User: One glycine stands out in this target, a Hymenoscyphus protein with a carboxymuconolactone decarboxylase-like domain: it sits in a helix at the binding site, where its missing side chain leaves room for a binder to come close. The binder is a nanobody, and both chains are numbered sequentially from their first residue, not by an antibody scheme.
Target sequence: MERTPPIEPENLDEKQRPLYDAISGIMDTHYKGKFAYKTPSGAFLGPMQTLLYTPSLANTSFGLQQQLATLPGLPKLARETAILTTSVLYCNKYMQYSHGILAEANGLSNEQIALIKAGRKPDTLDTASSVAYDVATGIITQKGPLGQELWENGVRVLGREGMLALLHYVGFYSYTSVVLNGCNIEAPTHI
Starting binder sequence: EVQLVESGGGLVQPGGSLRLSCAASGRTDSIQTMAWFRQAPGQEREFVAGIRLSGGSTLYADSVRGRFTNSRDNSKNTLYLQMNSLRAEDTAVYYCAASPVYVGDLITKPNVFAYWGQGTLVTVSS

Computed backbone of the complex, before any changes:
Amino acid sequence: MERTPPIEPENLDEKQRPLYDAISGIMDTHYKGKFAYKTPSGAFLGPMQTLLYTPSLANTSFGLQQQLATLPGLPKLARETAILTTSVLYCNKYMQYSHGILAEANGLSNEQIALIKAGRKPDTLDTASSVAYDVATGIITQKGPLGQELWENGVRVLGREGMLALLHYVGFYSYTSVVLNGCNIEAPTHI
Amino acid sequence: EVQLVESGGGLVQPGGSLRLSCAASGRTDSIQTMAWFRQAPGQEREFVAGIRLSGGSTLYADSVRGRFTNSRDNSKNTLYLQMNSLRAEDTAVYYCAASPVYVGDLITKPNVFAYWGQGTLVTVSS
């Protein structure tokens, strides 16, 4: 049972409508034809579904997501590896669905994606993506400060800027996973 | 809920100047991004200049760079477009647009803007 059901576009209120219009334009530009972020009738699915219920927060939360892409030093493949790993560690089905597709589009193989989804580290990851997997796993599962060896290896491979970008991506998608899990958001089955 | 009203258009000779205004009213605290677009007869709307209200960065289309300048009146929720060295090809209806979200490098795309003014006509004619 969904706790924040998809809102049909005709039922949007005056606070939700402008957010929907702007976010829909951005999502259509980036993701149309790639994964289901809307129902066929146009209602948002996933993180944007839940954001419409907190419209005063939505611009700040979505703005943070947009700003993450401007951070230097984290290659796109390593970024998607970290996001997918985060979604698996939080057992979030929507993020696994959407970022499995985006990871393939950014160059992870189907074998690599399947291993990550099974909770296993592929031994075929490039160096930056291998670090992204380990850092995401370490900071989420160890419950406390990241170990010094992981930090040093992350900085050696990514530089300080890339390591900080990685931590911000893991943090943001941990936040997103908690909200989606709290709202019981499922992956689409019939889109 | 947000209303945008452009003014300051008119007839001007090539090489002349105009200053456009976009007055925002209503829930203006929700605006994160503003931009100017223009539409010549028979053409699609095209990006002219954009500004993020937090942070103040400005982007210009190549066709206007160095000739047009965005500015803001701190006290009045009004954005200005100073247009100098005007050319015949600048003839268009100029629109102010706003988005309630940060749009990043998509600021040049009309579909990310939720609010639009009615437009103001600029005619550059010798």
């Amino acid at each position: 049972m969904e706790r924040t059901p998809p809102i049909e576009p005709e039922n949007l209120d005056e606070k939700q409508r402008p957010l929907y219009d702007a976010i829909s334009g951005i999502m259509d530009t980036h993701y149309k034809g790639k994964f289901a972020y809307k129902t066929p009738s146009g209602a948002f699915l996933g993180p944007m579904q839940t954001l419409l219920y907190t419209p005063s927060l939505a611009n700040t939360s979505f703005g943070l997501q947009q700003q993450l892409a401007t951070l230097p030093g984290l290659p796109k493949l390593a970024r998607e590896t970290a996001i997918l790993t985060t979604s698996v560690l939080y057992c979030n089905k929507y993020m696994q669905y959407s970022h499995g597709i985006l990871a393939e589009a950014n160059g992870l193989s189907n074998e690599q994606i399947a291993l990550i989804k099974a909770g296993r580290k592929p031994d075929t990851l490039d160096t930056a993506s291998s670090v992204a997997y380990d850092v995401a796993t370490g900071i989420i599962t160890q419950k406390g400060p990241l170990g010094q060896e992981l930090w040093e290896n992350g900085v050696r491979v990514l530089g300080r800027e890339g390591m900080l970008a990685l931590l911000h991506y893991v943090g943001f998608y941990s936040y997103t996973s908690v909200v989606l899990n709290g709202c019981n958001i499922e992956a689409p089955t019939h889109i | 809920e947000v209303q945008l009203v452009e003014s300051g258009g008119g007839l001007v000779q090539p090489g002349g100047s105009l200053r456009l205004s976009c007055a925002a009213s209503g829930r203006t605290d929700s605006i994160q991004t503003m931009a100017w677009f223009r539409q010549a007869p028979g053409q699609e709307r095209e990006f002219v200049a954009g500004i993020r209200l937090s942070g103040g960065s400005t982007l210009y289309a190549d066709s206007v760079r160095g000739r047009f300048t965005n500015s803001r009146d701190n006290s009045k929720n009004t954005l200005y477009l100073q247009m100098n060295s005007l050319r015949a090809e600048d003839t268009a209806v100029y629109y102010c647009a706003a988005s309630p979200v940060y749009v990043g490098d998509l600021i040049t795309k009309p579909n990310v803007f939720a609010y639009w003014g009615q437009g103001t006509l600029v005619t550059v004619s010798s």
What does the starting interface look like?

Model: Every structure and every binding outcome discussed here is computed; none is measured. The glycine is target Gly25. Around it lie Pro18, Leu19, Ala22 and Ile26, then Thr29 and His30, with Asn59, Phe62, Gly63, Gln66 and Gln67 on a neighbouring stretch. In the model, the binder's CDR3 does most of the work. Its Pro100 covers target Pro18, Leu19 and Ala22; Val101 meets Asn59 and Phe62; Val103 meets Ile26; Leu106 reaches Ile26, Thr29 and His30; Asn111 and Val112 lie against Gly25; Ala114 and Tyr115 rest on Pro18. Two spots look less comfortable: binder Glu1 is near target Glu14, and binder Arg27 is near target Lys15, each a pair of like charges.

User: The first trial makes two CDR3 replacements, Pro100 to Tyr and Tyr115 to Trp. Both residues touch target Pro18. What happens?

Model: Predicted binding is strongly reduced, so the starting design remains the running best. Before the change, Pro100 fills the patch of Pro18, Leu19 and Ala22 while Tyr115 sits on Pro18. Afterwards, neither new side chain has a reliable modelled position. Both replacements add bulk, which may be hard to fit here, but the trial cannot say which one matters more.

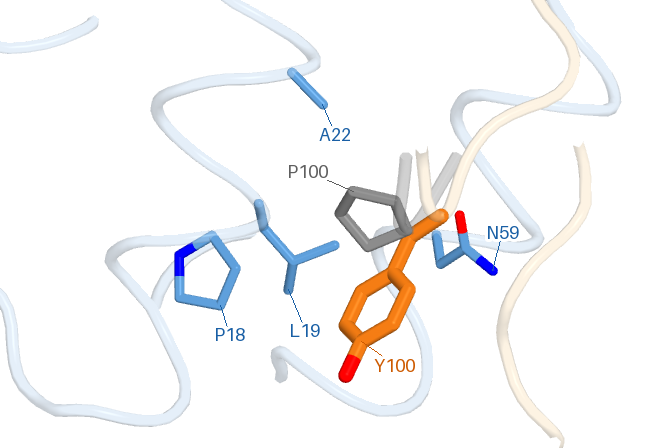
Pro100 to Tyr in close-up, with the old side chain in gray, the new one in orange and target Pro18, Leu19, Ala22 and Asn59 in blue. Dashes in these pictures mark polar contacts in a single prediction; the discussion ignores those that don't recur across predictions.

User: Next, from that same design, Ser30 to Thr in CDR1 comes with Leu106 to Val in CDR3. Does trimming the leucine matter?

Model: Predicted binding is essentially unchanged, and the pair is not carried forward. Val106 keeps the leucine's contacts with target Ile26, Thr29 and His30. Thr30 only grazes Asn59, where Ser30 had no lasting contact. Valine is smaller than leucine but still hydrophobic, which probably explains why it can serve the same surface.

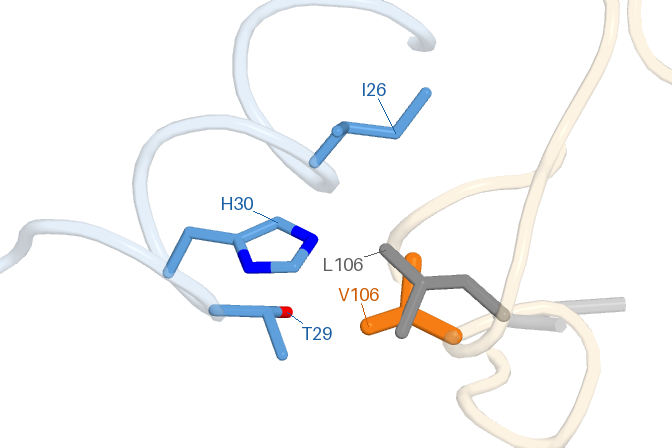
Leu106 to Val in close-up, beside target Ile26, Thr29 and His30.

User: What about Pro100 to Leu together with Tyr102 to Gln? Tyr102 lies lightly against Ile26, Phe62, Gly63 and Gln66 of the target.

Model: This version is a far poorer predicted binder, and the running best stands. Neither Leu100 nor Gln102 can be placed with confidence. Leucine is as greasy as this patch could ask for, so lost hydrophobicity at position 100 is an unlikely cause. Glutamine does give up the aromatic ring at 102, a possible contributor, though the two effects are not separated.

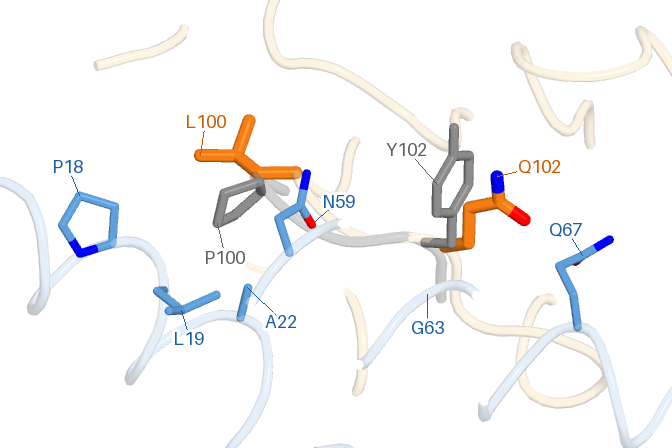
Tyr102 to Gln and Pro100 to Leu in close-up, with target Pro18, Leu19, Ala22, Asn59, Gly63 and Gln67.

User: Now Pro100 to Tyr returns, this time paired with Tyr115 to Phe. Phenylalanine is much closer to the original tyrosine than tryptophan is. Where does that leave the design?

Model: Well behind the running best in silico, which is therefore kept. Again the model gives no dependable placement for either new residue, so the contacts with Pro18, Leu19 and Ala22 cannot be counted on. Phe115 differs from tyrosine only by lacking the hydroxyl group. The bulk of Tyr100 is thus a plausible problem, but it remains untested by itself.

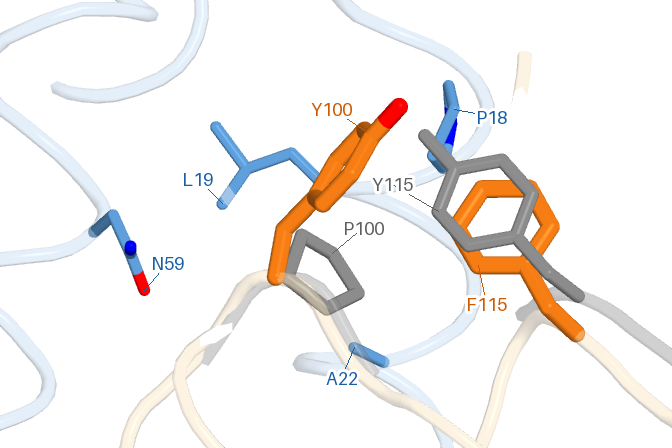
Pro100 to Tyr and Tyr115 to Phe in close-up, near target Pro18, Leu19, Ala22 and Asn59.

User: A broader CDR3 trial makes four replacements: Ser99 to Trp, Pro100 to Gln, Tyr102 to Gln and Tyr115 to Ile. Ser99 just brushes target Ala22. How does the set fare?

Model: It is predicted to bind much more weakly, and nothing is carried forward. None of the four new side chains settles into a trustworthy position. One likely difficulty is polarity: Gln100 brings a polar group to a patch of Pro18, Leu19 and Ala22 that is mostly hydrophobic. With four changes at once, the blame cannot be divided.

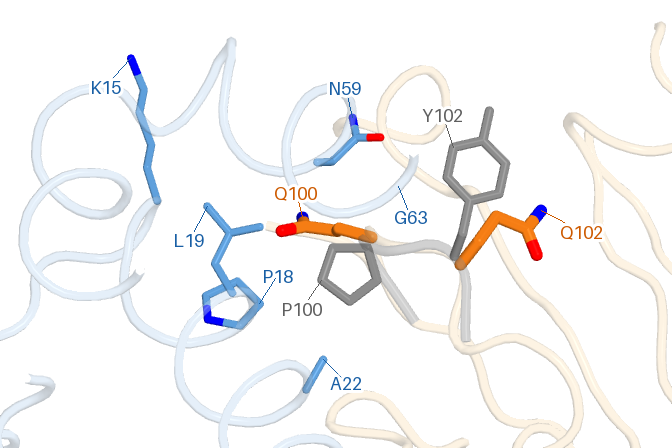
Tyr102 to Gln and Pro100 to Gln laid onto the earlier design's pose, with target Lys15, Pro18, Leu19, Ala22, Asn59 and Gly63.

User: Then Val101 to Arg, alongside Tyr115 to Trp. Val101 sits against target Asn59 and Phe62. Can an arginine take its place?

Model: Not according to the predictions: the variant underperforms the running best by a wide margin in silico. The contacts of Val101 and Tyr115 give way to side chains with no confident placement. Arginine is long and positively charged where a small hydrophobic residue had met Phe62, which plausibly hurts. Trp115 may contribute as well.

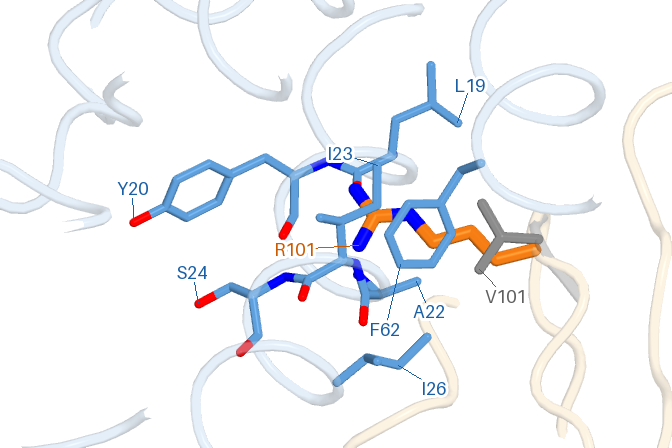
Val101 to Arg laid onto the earlier design's pose, with target Leu19, Tyr20, Ala22, Ile23, Ser24, Ile26 and Phe62.

User: What if the like-charge pair at target Lys15 is removed? This trial combines Arg27 to Phe in CDR1 with Ser99 to Arg, Pro100 to Arg and Tyr115 to Asn in CDR3.

Model: Predicted binding is greatly reduced, and the running best is retained. Phe27 does take the positive charge away from Lys15, but the two new arginines put charge beside Ala22 and its neighbours instead. Charge against a largely hydrophobic patch is a reasonable suspect. The model cannot place any of the four confidently, so whether Phe27 helps by itself stays unknown.

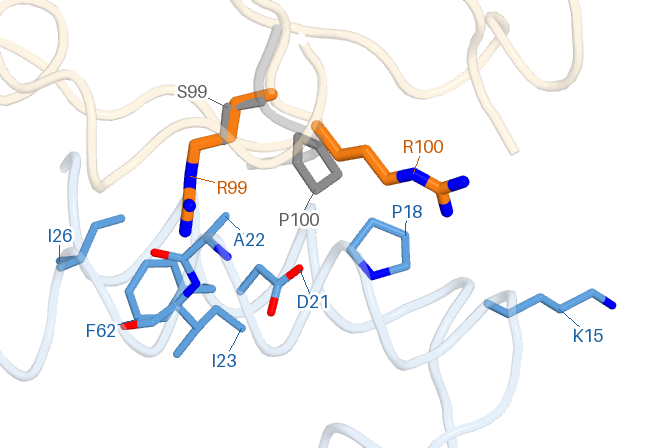
Pro100 to Arg and Ser99 to Arg laid onto the earlier design's pose, with target Lys15, Pro18, Asp21, Ala22, Ile23, Ile26 and Phe62.

User: Another set of four in CDR3: Val101 to Trp, Leu106 to Arg, Val112 to Ile and Tyr115 to Lys. Val112 is one of the residues against Gly25. What is the verdict?

Model: A far poorer predicted binder, so the replacements are dropped. The original residues spread over Asn59 and Phe62, over Ile26, Thr29 and His30, over Gly25, and over Pro18; none of their substitutes has a reliable pose. Arg106 and Lys115 both swap largely hydrophobic contacts for positive charge, a likely but unisolated cost.

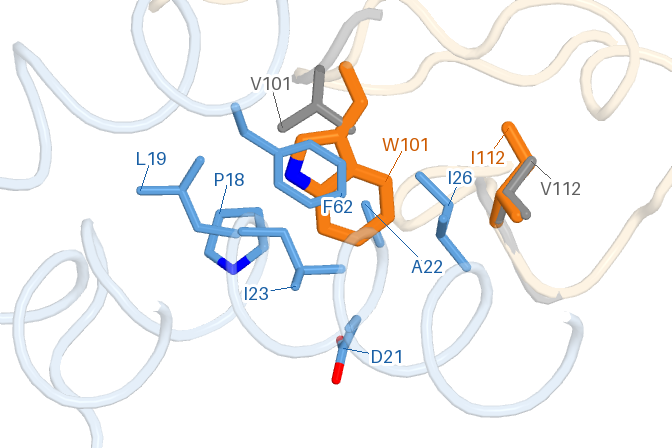
Val101 to Trp and Val112 to Ile laid onto the earlier design's pose, with target Pro18, Leu19, Asp21, Ala22, Ile23, Ile26 and Phe62.

User: Gln32 to His in CDR1 now joins Pro100 to Asn, Tyr102 to Gln and Tyr115 to Phe. Gln32 makes only a slight contact with target Asn59. Do smaller polar choices fare any differently?

Model: No, the predicted loss is again large, and the running best does not move. All four new residues lack a confident position. Asn100 is compact, so bulk is not the obvious objection to it; its polarity against Pro18, Leu19 and Ala22 may be. The other three changes could matter just as much.

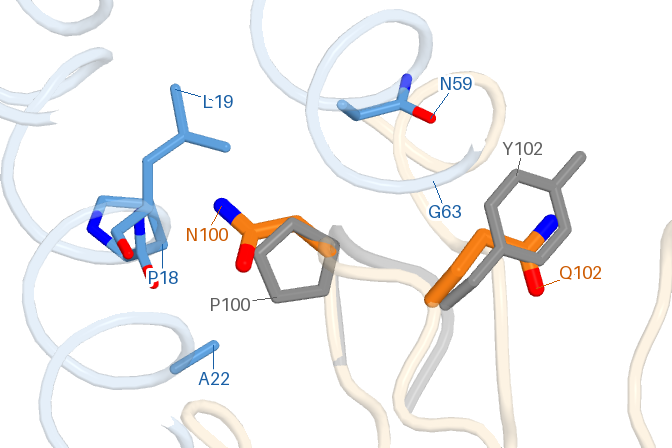
Tyr102 to Gln and Pro100 to Asn laid onto the earlier design's pose, with target Pro18, Leu19, Ala22, Asn59 and Gly63.

User: This one looks gentle: Arg27 to Lys, which keeps the positive charge near target Lys15, and Val112 to Ile, which stays hydrophobic beside Gly25. Does it hold up?

Model: It is predicted to bind much more weakly, and the starting design is kept. Neither Lys27 nor Ile112 is confidently placed. The charge at 27 is the same as before, so charge does not account for the drop. Isoleucine is slightly larger than valine and may crowd the approach to Gly25 and Ile26, though that is a tentative reading.

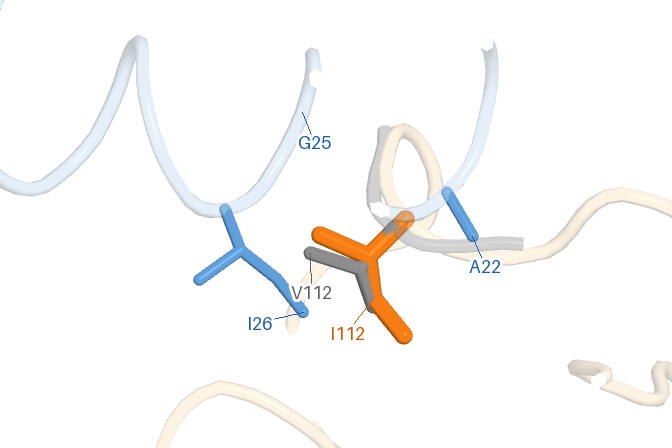
Val112 to Ile in close-up, beside target Ala22, Gly25 and Ile26.

User: Leu106 to Val comes back, now with Arg52 to Gln in CDR2. Arg52 has no steady contact with the target. Is there any change?

Model: Yes, predicted binding is improved, and this pair becomes the running best. Val106 once more covers Ile26, Thr29 and His30, while Gln52, like Arg52, stays clear of the target. The listed contacts therefore do not explain the gain. The same valine paired with Thr30 left the prediction flat, so the partner seems to matter, but the contribution of Gln52 is not isolated.

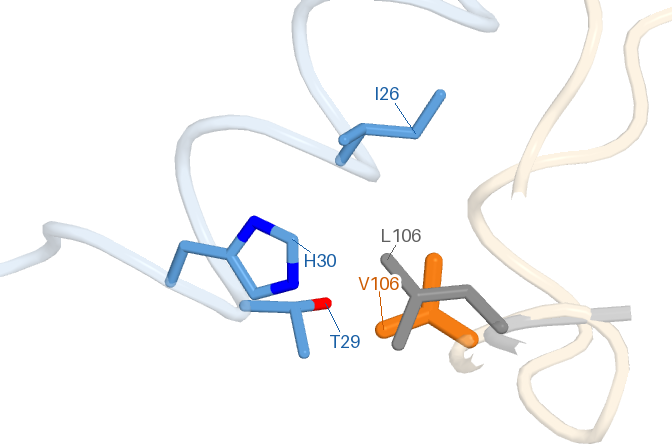
Leu106 to Val in close-up, with target Ile26, Thr29 and His30.

User: Starting from that new running best, with Gln52 and Val106 in place, the next trial makes Pro100 to Ile and Val112 to Ile. What becomes of the hydrophobic patch?

Model: Predicted binding falls sharply, and the running best stays put. Here the new residues can be placed. Ile100 holds on to Pro18 and Leu19 but loses Ala22, while its backbone keeps a hydrogen bond to target Asn59. Ile112 still meets Gly25 and Ile26. Val101 gains Ala22, yet Asn111 leaves Gly25, and Ala114 and Tyr115 leave Pro18. The added bulk may disturb the neighbouring contacts, though which isoleucine is responsible is unclear.

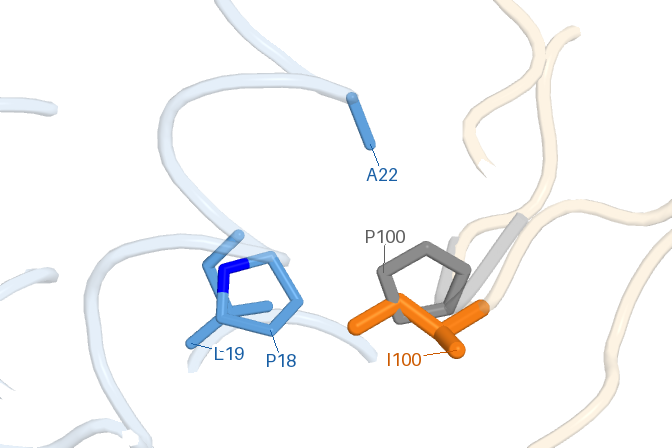
Pro100 to Ile in close-up, with target Pro18, Leu19 and Ala22.

User: How about Ser30 to Glu in CDR1 with Tyr115 to Ile in CDR3?

Model: The result is a much poorer predicted binder and is not adopted. Glu30 touches Asn59 as lightly as Ser30 did. Ile115, by contrast, has no steady contact, so Tyr115's hold on Pro18 is gone, and so are those of Ala114 on Pro18 and Asn111 on Gly25. Losing the aromatic ring at 115 is a plausible factor, although the new negative charge at 30 cannot be excluded.

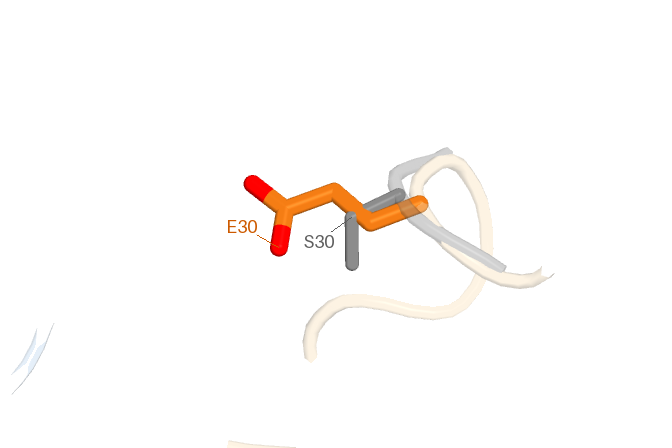
Ser30 to Glu in close-up, with no target residue near enough to be drawn.

User: Next come Gly55 to Asp in CDR2, Val101 to Leu, Tyr102 to Phe, and Val106 back to Leu. Every CDR3 change here stays hydrophobic or aromatic. Does that preserve the interface?

Model: Only in part, and the variant ranks far below the running best in silico. Leu101 keeps Asn59 and Phe62 and adds Ala22 and Ile23. Phe102 keeps Gln67 but loses Gln66, and its backbone forms a hydrogen bond to Asn59. Leu106 loses Thr29, and Val103 loses Ile26. Asp55 stays away from the target. Phenylalanine lacks tyrosine's polar hydroxyl, which might matter beside the glutamines, but the contacts are too mixed to settle the cause.

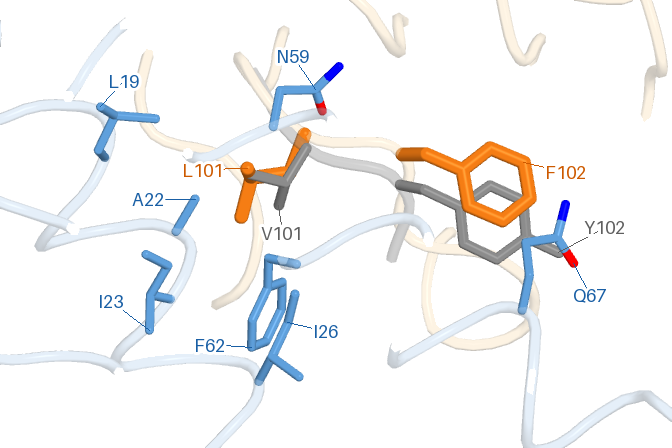
Val101 to Leu and Tyr102 to Phe in close-up, with target Leu19, Ala22, Ile23, Ile26, Asn59, Phe62 and Gln67.

User: Now four replacements at places without steady target contact: Asp29 to Ser and Thr33 to Ala in CDR1, Gly55 to Asp in CDR2, and Thr108 to Asp in CDR3. Can such positions shift the prediction?

Model: They can: this design outperforms its predecessor in silico, and all four replacements are carried forward in the new running best. None of the four gains a steady contact, so the interface offers no explanation. Asp55 was also present in the previous, much weaker variant, which shows only that it cannot offset that trial's other changes. The credit belongs to the group.

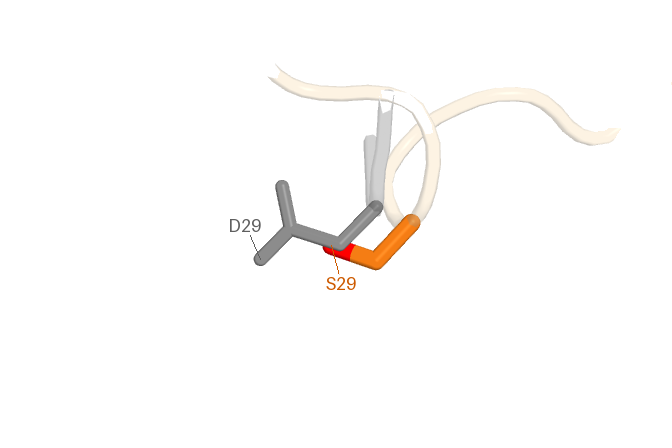
Asp29 to Ser in close-up, with no target residue near enough to be drawn.

User: On this updated design, Arg27 to Asn goes with Pro100 to Leu, Tyr102 to Val and Val112 to Thr. Arg27 now only skims Lys15. What follows?

Model: A large predicted loss, and the running best is unchanged. All four substitutes lack a dependable position, which puts in doubt the contacts with Pro18, Leu19 and Ala22, with Gln66 and Gln67, and with Gly25 and Ile26. Val102 has neither the aromatic ring nor the polar group of tyrosine, one possible weakness among several.

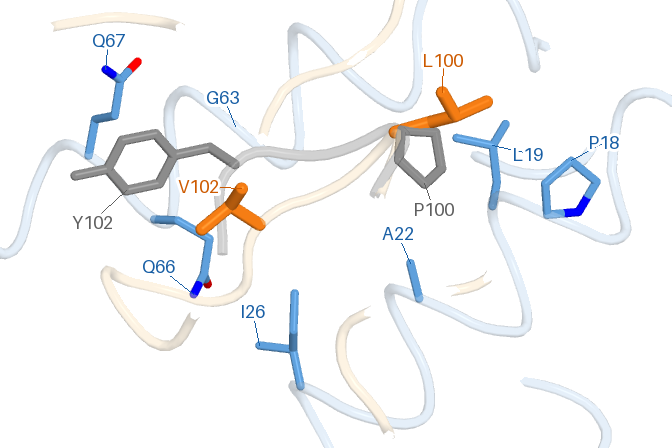
Tyr102 to Val and Pro100 to Leu laid onto the earlier design's pose, with target Pro18, Leu19, Ala22, Ile26, Gly63, Gln66 and Gln67.

User: A smaller trial follows: Tyr102 to Ser and Val112 to Thr. How much does the tyrosine's size count for?

Model: The pair is predicted to bind more weakly, a plain drop but not one of the steep ones. Thr112 still covers Gly25 and Ile26. Ser102 makes only faint contact with Ile26, Phe62, Gly63, Gln66 and Gln67, where Tyr102 pressed firmly on the two glutamines. Serine's small side chain offers less surface, the likelier reason here, though Thr112 may add to the loss.

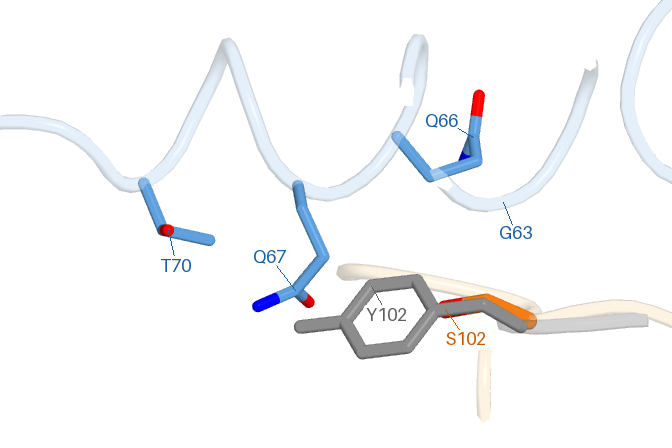
Tyr102 to Ser in close-up, with target Gly63, Gln66, Gln67 and Thr70.

User: And Asn111 to Tyr with Tyr115 to Phe? Asn111 lies directly against Gly25.

Model: Predicted binding is severely reduced, so the running best remains in place. Neither residue has a reliable modelled position. Tyrosine is far larger than asparagine, and there may be no room for it against Gly25; Phe115 is the milder change chemically, but its share is unknown.

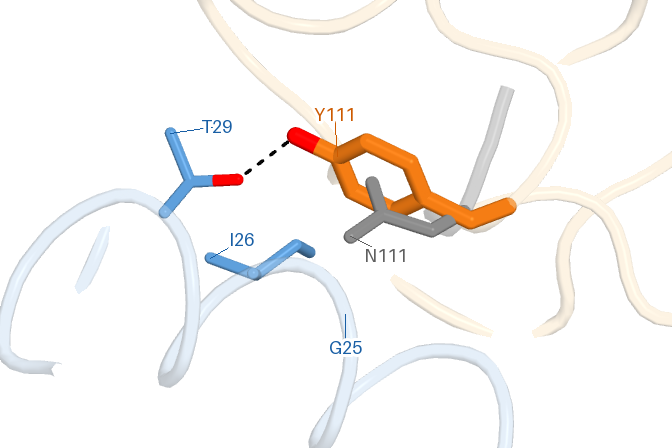
Asn111 to Tyr in close-up, with target Gly25, Ile26 and Thr29.

User: Which design is the overall best, and what does this target want from a binder?

Model: The overall best is the starting design with Asp29 to Ser, Thr33 to Ala, Arg52 to Gln, Gly55 to Asp, Leu106 to Val and Thr108 to Asp. It is a far better predicted binder than the start, with moderate confidence in its modelled interface.
Final binder sequence: EVQLVESGGGLVQPGGSLRLSCAASGRTSSIQAMAWFRQAPGQEREFVAGIQLSDGSTLYADSVRGRFTNSRDNSKNTLYLQMNSLRAEDTAVYYCAASPVYVGDVIDKPNVFAYWGQGTLVTVSS

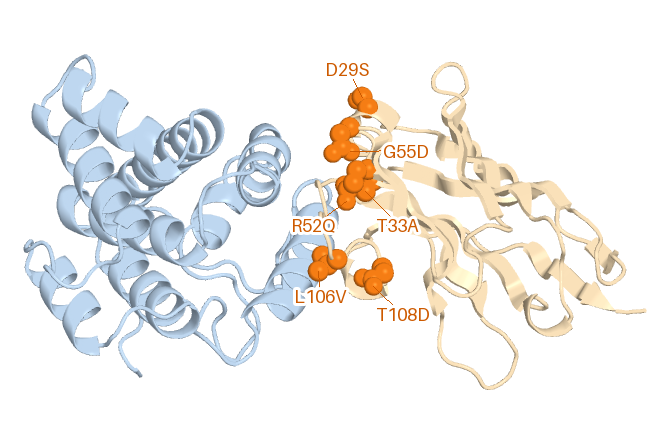
The whole final complex, with the target in pale blue, the binder in pale orange and the side chains that differ from the start as orange spheres.

The predictions favor a CDR3 that fits closely along the helix from Pro18 to His30. At position 100 they favor proline over Pro18, Leu19 and Ala22: larger, polar, charged and even other hydrophobic residues all appear in much weaker designs, though always with companions. Position 101 favors a small hydrophobic residue, valine, near Ile23, Asn59 and Phe62; Arg, Trp and Leu all coincide with large losses. Position 102 favors tyrosine against Gln66 and Gln67, and position 115 favors tyrosine on Pro18, with the same caution about combined changes.

Position 106 accepts leucine or valine against Ile26, Thr29 and His30, and valine is in the best design. Near Gly25, asparagine at 111 and valine at 112 are the safer predicted choices, since bulk there accompanies losses. Val103 on Ile26, Ala114 on Pro18, and the modelled hydrogen bonds from Ser54 to Gln67 and Asp105 to His30 are never tested by replacement, so keeping them is simply prudent.

What to avoid, on these predictions, is charge or extra bulk pushed into the patch formed by Pro18, Leu19, Ala22 and Gly25. Positions away from the contacts deserve attention too: the replacements at 29, 33, 55 and 108 improve the prediction as a group, for reasons the contacts do not reveal.